Antibody mutations against a POTRA domain of Haemophilus influenzae BamA

The binder, an antibody Fv, covers neighbouring helical surfaces and an adjoining loop on a POTRA domain of the outer membrane protein assembly factor BamA. All structures and effects on binding here are a model's predictions, not measurements.

Target: SIISDVKIKGNSVIPTEALKQNLDANGFKVGDVLIREKLNEFAKSVKEHYASVGRYNATVEPIVNTLPNNRAEILIQINED

Starting Fv: VH: EVQLVQSGAEVKKPGASVKVSCKASGYFLTNAAIHWVRQAPGQGLEWMGRIDDGDGTPNYAQKFQGRVTMTRDTSISTAYMELSRLRSDDTAVYYCARLRSGYWGQGTLVTVSS VL: QSVLTQPPSVSEAPRQRVTISCSGSSSKFESMRIHWYQQLPGKAPKLLIYYNNLLEAGVSDRFSGSKSGTSASLAISGLQSEDEADYYCAAEDLDDRYTVFGGGTKLTVL

Backbone model:
């Protein structure tokens, strides 16, 4: 699927701009081919970052909404402990 | 704010080496690929190579193979480009960039003169 | 061996439309992804268009990109004096992890 949109919710400790730039650089920019395994790895990396600043119960859930014509929307849902 | 911040200008003699650093300021998760692009005075952009965001494997333009080394230290979010056996025609501004995401460093002027 | 060819210069009157071409000589050009950068004097390049025709966030929709066969184009409509700059295409080969820049095009708004 081709990524048509990327949204991030629930973050404040990590600014949206920082998360957006990291998503873009790791292959999750609008227009990229979605690779779900890499998206799950990215989410784990974000969770590990929260742990490194003392937020051990933070959750980072990538949600993929598939759309017609091989498109996908991505939501990164964060709960910052 | 997210920025790529490069080390300062350098003046070198022919035959020396230069190592330019590129720090991802404001990043907390950066292991993203960093490209190095240079621009001689009055000339166009010239791709030198990249260092991969996965296992840190570099890919160099053939012109620079054997003279360039690209490395990174993920613990301080910093990439390095070292160019050896400098010649006067290596005088240029050296940029680090994340080409696909559109983030560029401010550039580092390297002047090679006798 | 990939070579990207751009015209050295183009010019056009204010409020008109100009196109800047970028052509590849390699059979791999069709599989490569084209990006376009604007460089103002003394500044680092700025991404305008990526992946052939996608507009970068915050960039005016007066800029557009297209790719067909062995050629790609950057179009700028409603030309303004602030558009005077050098423009570069870049082709990215994802398989070989290699990038090449075109020679650049100087745009003059007359």
């Amino acid at each position: 699927s081709i990524i048509s949109d990327v949204k991030i919710k629930g973050n404040s400790v990590i600014p949206t701009e920082a998360l957006k730039q990291n998503l873009d650089a790791n292959g999750f920019k609008v227009g990229d081919v979605l690779i779900r395994e890499k998206l799950n790895e990215f989410a784990k990396s974000v969770k590990e970052h929260y742990a490194s600043v003392g937020r051990y119960n933070a959750t980072v859930e990538p949600i993929v909404n598939t759309l017609p014509n091989n498109r996908a929307e991505i939501l990164i849902q964060i709960n910052e402990d | 704010e997210v920025q790529l911040v490069q080390s300062g200008a350098e003046v070198k003699k022919p035959g020396a080496s230069v190592k330019v650093s590129c720090k991802a300021s404001g990043y907390f998760l950066t292991n993203a690929a960093i490209h190095w692009v240079r621009q001689a005075p009055g000339q166009g952009l010239e791709w030198m190579g990249r260092i991969d965001d996965g296992d840190g494997t570099p890919n160099y333009a053939q012109k620079f193979q054997g003279r360039v080394t690209m490395t990174r230290d993920t613990s301080i979010s910093t990439a390095y480009m070292e160019l050896s056996r400098l010649r006067s025609d290596d005088t240029a501004v050296y940029y680090c960039a994340r080409l696909r995401s559109g983030y560029w460093g401010q550039g580092t002027l390297v002047t090679v003169s006798s | 061996q990939s070579v990207l060819t751009q015209p050295p210069s183009v010019s056009e009157a204010p409020r008109q439309r100009v196109t800047i071409s970028c052509s590849g000589s390699s059979s791999k050009f069709e599989s490569m992804r084209i990006h376009w950068y604007q460089q103002l004097p003394g500044k680092a390049p700025k991404l305008l268009i990526y992946y052939n025709n996608l507009l970068e966030a915050g960039v005016s929709d007066r800029f557009s990109g297209s790719k067909s066969g062995t050629s790609a184009s950057l179009a700028i409509s409603g030309l303004q004096s602030e558009d005077e700059a050098d423009y570069y295409c870049a082709a990215e080969d994802l398989d070989d992890r290699y990038t090449v820049f075109g020679g650049g095009t100087k745009l003059t708004v007359l």

Numbering is sequential along each chain. Each mutant is made from, and compared with, the parent sequence, meaning the best design so far.

1. What do heavy-chain A32M and D53Y do together with light-chain Y50L? Result: Predicted binding is much weaker, and no reliable pose emerges. In the parent, A32 in CDR-H1 rests against target A25, while D53 in CDR-H2 makes no lasting contact. Framework residue Y50 lies against target K29 and hydrogen-bonds to the V30 backbone. Methionine may crowd A25, and leucine cannot form that bond.

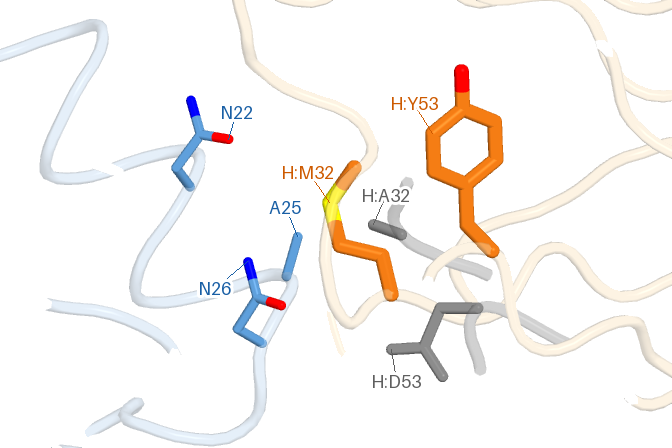
Heavy-chain A32M and D53Y near target N22, A25 and N26, with old side chains gray, new ones orange and target residues blue. Only one of the repeated predictions is pictured each time, with dashes for its possible hydrogen bonds; the description keeps to bonds found in a majority of the models.

2. How does heavy-chain L29Q fare with light-chain Y51I? Result: Predicted affinity is essentially unchanged, so the parent stays. In CDR-H1, glutamine gives up leucine's packing on target V46 and H49 and only grazes N26. In CDR-L2, isoleucine still meets target G31 but loses tyrosine's packing and hydrogen bond with D32. New contacts elsewhere, with target N22, A25 and N26, may compensate.

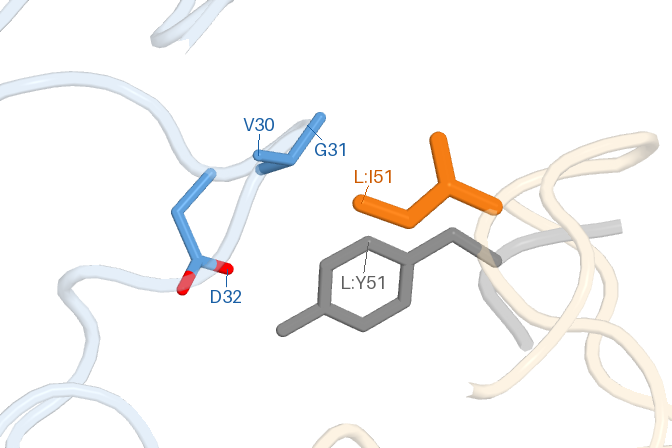
Light-chain Y51I beside target V30, G31 and D32.

3. What happens with heavy-chain A32T and light-chain Y50F? Result: Predicted affinity decreases sharply, leaving no dependable pose. Phenylalanine keeps the ring that lies against target K29 but lacks the hydroxyl to bond with V30. Branched threonine may also fit poorly against target A25, so either mutation could be responsible.

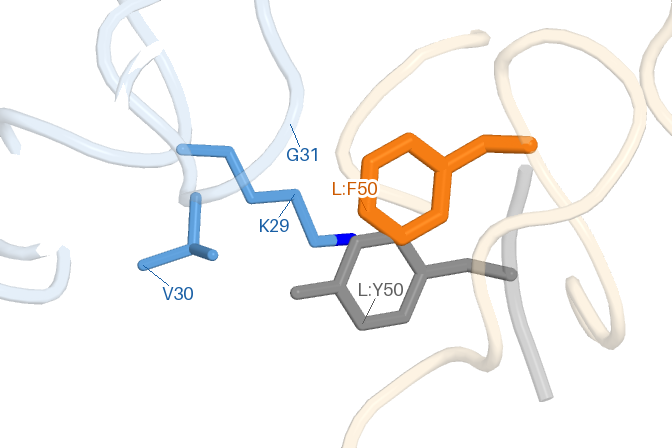
Light-chain Y50F beside target K29, V30 and G31.

4. What about heavy-chain F28S with light-chain Y50R? Result: Predicted binding is far weaker, and the model cannot place the antibody with confidence. Serine removes the CDR-H1 ring that rests on target H49. Arginine replaces tyrosine with a positive charge beside target K29, which may repel it.

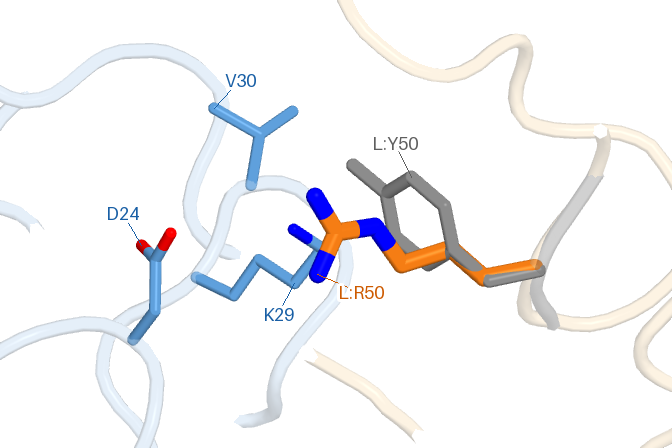
Light-chain Y50R, laid onto the parent's pose, near target D24, K29 and V30.

5. How do heavy-chain R100Y and light-chain Y50I affect binding? Result: There is a large decrease in predicted affinity, with no settled pose. R100 in CDR-H3 only brushes target K29 in the parent, so its contacts explain little. Isoleucine lacks Y50's ring and its means of bonding to target V30, a plausible cause.

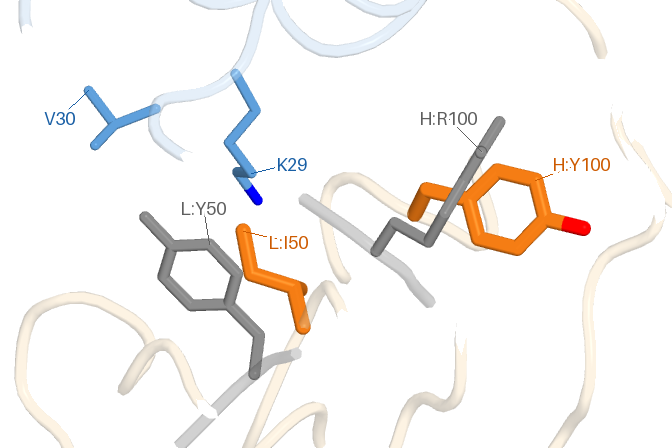
Light-chain Y50I and heavy-chain R100Y near target K29 and V30.

6. What follows from heavy-chain G26M and light-chain R33S? Result: Predicted binding is stronger, and this mutant becomes the parent sequence. In CDR-H1, methionine supplies a flexible, nonpolar side chain that lies against target N22 and A25, where glycine made no steady contact. In CDR-L1, serine drops arginine's faint contacts with target G31, D32 and V33. Heavy-chain F28 also gains packing on target S45, and heavy-chain N31 a backbone hydrogen bond to N26, suggesting a better-seated loop.

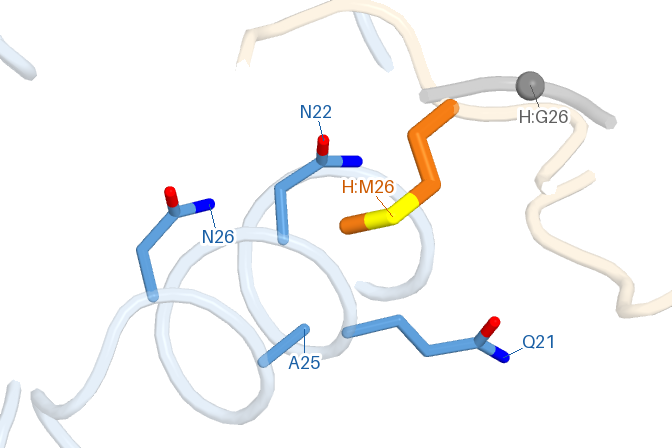
Heavy-chain G26M, with the old binder laid onto the new pose, near target Q21, N22, A25 and N26.

7. What is the effect of heavy-chain F28A and S101V? Result: Predicted affinity decreases steeply, and the pose becomes uncertain. F28 now nestles among target L19, N22, F42, S45, V46 and H49, a largely nonpolar pocket that alanine is probably too small to fill. S101 in CDR-H3 hydrogen-bonds to the backbone of target D24, which valine's side chain cannot do.

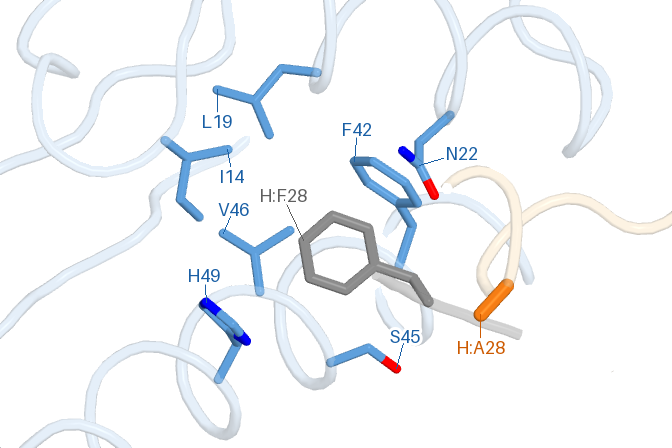
Heavy-chain F28A, laid onto the parent's pose, among target I14, L19, N22, F42, S45, V46 and H49.

8. How does heavy-chain T30N combine with light-chain Y50G? Result: Predicted binding is much weaker, without a trustworthy pose. T30 in CDR-H1 makes a backbone hydrogen bond with target N26, which asparagine could in principle keep. Glycine removes the entire side chain that meets target K29 and V30, making it the likelier cause.

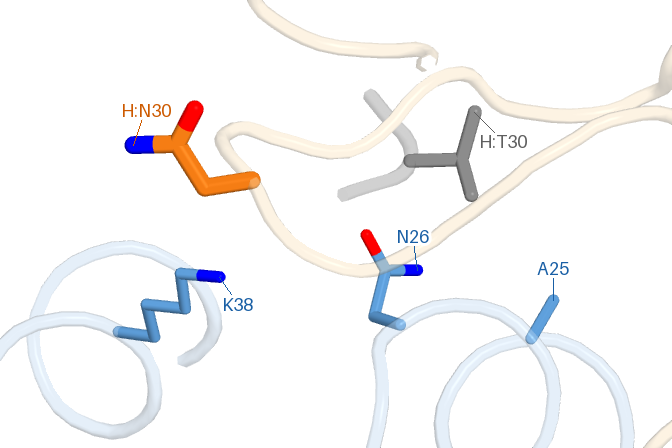
Heavy-chain T30N, laid onto the parent's pose, near target A25, N26 and K38.

9. What do heavy-chain Y27F, G54K and Y103L do? Result: Predicted affinity increases, and all three are carried forward. In CDR-H1, phenylalanine rests on target N22, replacing tyrosine's packing on I14, A18 and H49 and its backbone bond to N22. K54 in CDR-H2 newly grazes the oppositely charged target E41. L103 in CDR-H3 loses tyrosine's hydrogen bond to target D24 and only skims Q21. Heavy-chain L29 takes over target F42 and S45 from F28. These mixed changes do not clearly explain the gain.

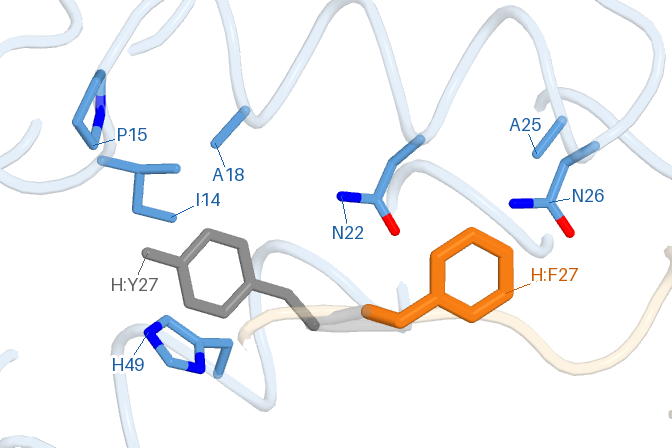
Heavy-chain Y27F near target I14, A18, N22 and H49.

10. What happens with light-chain Y50W and L54F? Result: A large drop in predicted affinity comes with no reliable pose. Tryptophan is aromatic, but its different shape probably cannot reproduce tyrosine's bond to target V30. Phenylalanine also adds bulk in CDR-L2, where leucine lightly touches target V30 and G31.

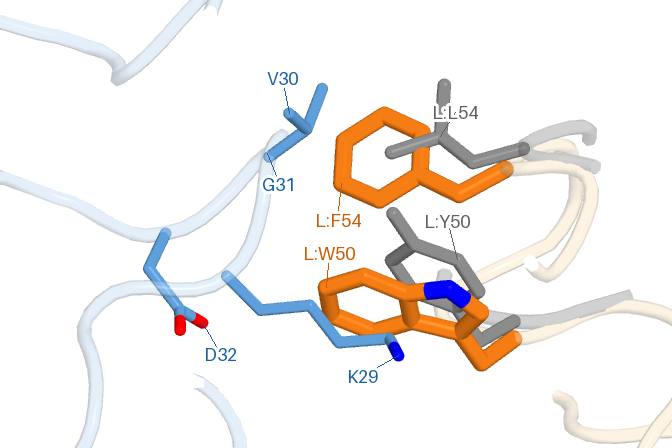
Light-chain Y50W and L54F, laid onto the parent's pose, near target K29, V30, G31 and D32.

11. How do heavy-chain L29P and light-chain S33R fare? Result: Predicted binding is stronger, giving a new parent sequence. Proline surrenders leucine's packing on target F42 and S45 and just brushes N26, but it may stiffen CDR-H1 in a useful shape. The restored light-chain R33 forms a salt bridge with target D32, while heavy-chain R100 loses its own. Heavy-chain T30 and S101 gain hydrogen bonds to target N26 and Q21, respectively. Neither mutation can be credited alone.

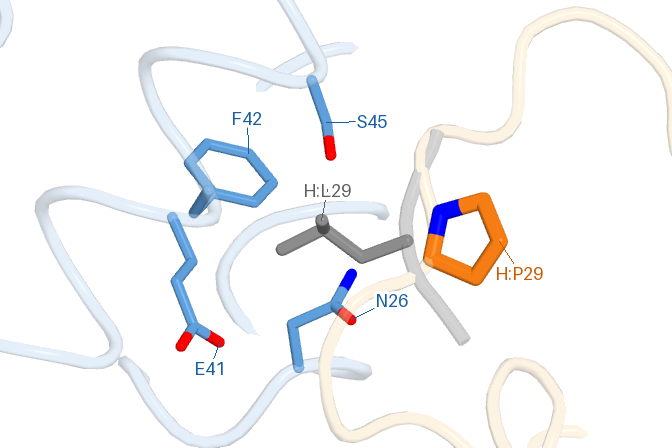
Heavy-chain L29P near target N26, E41, F42 and S45.

12. What about light-chain Y50I with L54I? Result: Predicted affinity decreases greatly. I50 still lies against target K29, but the hydrogen bond to V30 disappears, as does the salt bridge from light-chain R33 to target D32. I54 grazes target V30 and G31 just as leucine does. This suggests that nonpolar packing alone is insufficient at position 50.

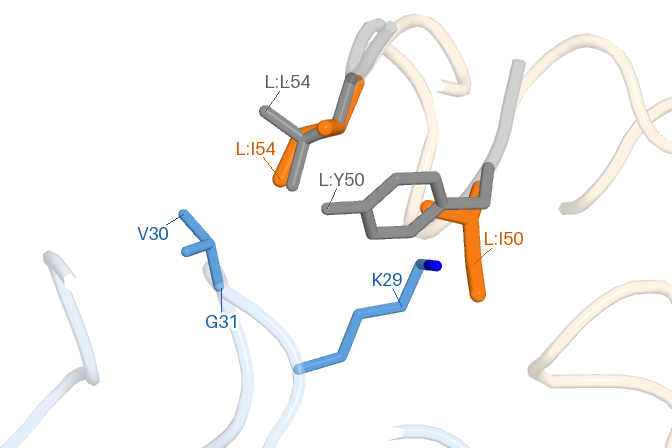
Light-chain Y50I and L54I beside target K29, V30 and G31.

13. What comes of heavy-chain M26G and P29L with light-chain K28N? Result: Predicted binding is far weaker, and no convincing pose remains. In this parent, M26 rests on target A18 and makes a backbone hydrogen bond with N22, while P29 skims N26. Reverting both removes methionine's packing and may loosen CDR-H1. K28 in CDR-L1 has no steady target contact to lose.

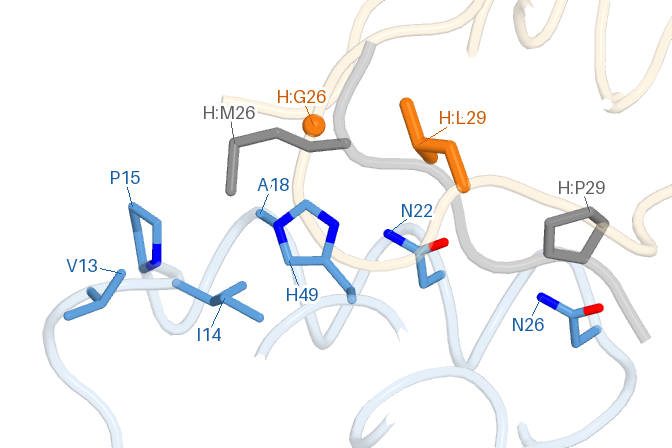
Heavy-chain M26G and P29L, laid onto the parent's pose, near target A18, N22, N26 and H49.

14. How do heavy-chain F28T and N31V affect the interface? Result: Predicted affinity decreases sharply. F28 fits among target I14, N22, F42, V46 and H49, with backbone hydrogen bonds to N22 and N26, whereas threonine only brushes N22. Valine, also in CDR-H1, loses N31's backbone bond to target N26 and its packing on K38. Heavy-chain F27 shifts onto target H49, apparently without making up for the losses.

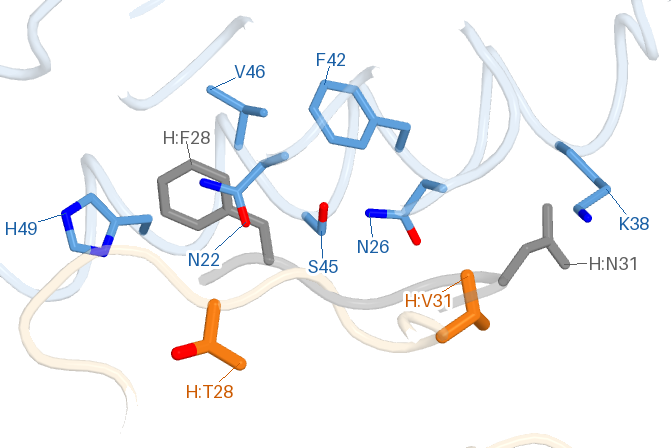
Heavy-chain F28T and N31V near target N22, N26, K38, F42, V46 and H49.

15. What do heavy-chain P29Q and light-chain Y50W do? Result: Predicted binding is much weaker, with the pose unresolved. Proline has only a faint contact with target N26 to lose, though glutamine may relax the loop. Since glutamine is tolerated here in mutant 2, disruption of Y50's contacts with target K29 and V30 seems the likelier explanation.

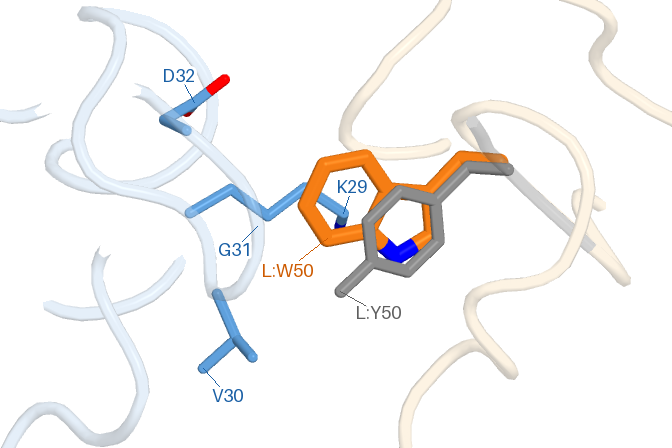
Light-chain Y50W, laid onto the parent's pose, near target K29, V30, G31 and D32.

The best design is mutant 11, with far stronger predicted binding than the start and a confidently modelled interface. It carries heavy-chain G26M, Y27F, L29P, G54K and Y103L, and its light chain is back to the starting sequence.

Final Fv: VH: EVQLVQSGAEVKKPGASVKVSCKASMFFPTNAAIHWVRQAPGQGLEWMGRIDDKDGTPNYAQKFQGRVTMTRDTSISTAYMELSRLRSDDTAVYYCARLRSGLWGQGTLVTVSS VL: QSVLTQPPSVSEAPRQRVTISCSGSSSKFESMRIHWYQQLPGKAPKLLIYYNNLLEAGVSDRFSGSKSGTSASLAISGLQSEDEADYYCAAEDLDDRYTVFGGGTKLTVL

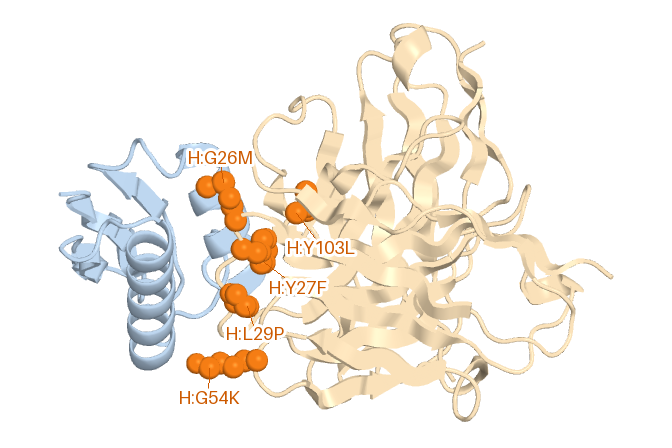
The whole final complex, with the target pale blue, the binder pale orange and side chains that differ from the start as orange spheres.

What does this target want from a binder? On its helices, the predictions favor a large hydrophobic ring at heavy-chain 28, filling the pocket by target I14, F42, V46 and H49. Around that ring, they favor heavy-chain M26 and F27 for packing, P29 perhaps for loop shape, and CDR-H1 backbone hydrogen bonds to target N22 and N26. Small heavy-chain A32 lies against target A25, and small, polar heavy-chain S101 bonds to Q21.

On the target's loop, the predictions favor light-chain Y50, which both packs against K29 and bonds to the V30 backbone. Complementary charges flank it, with light-chain R33 pairing with target D32 and light-chain E56 with target K29.

The main changes to avoid are shrinking heavy-chain F28 and replacing light-chain Y50, even with another aromatic residue. Every such mutant has much weaker predicted binding, although each also carries at least one other mutation.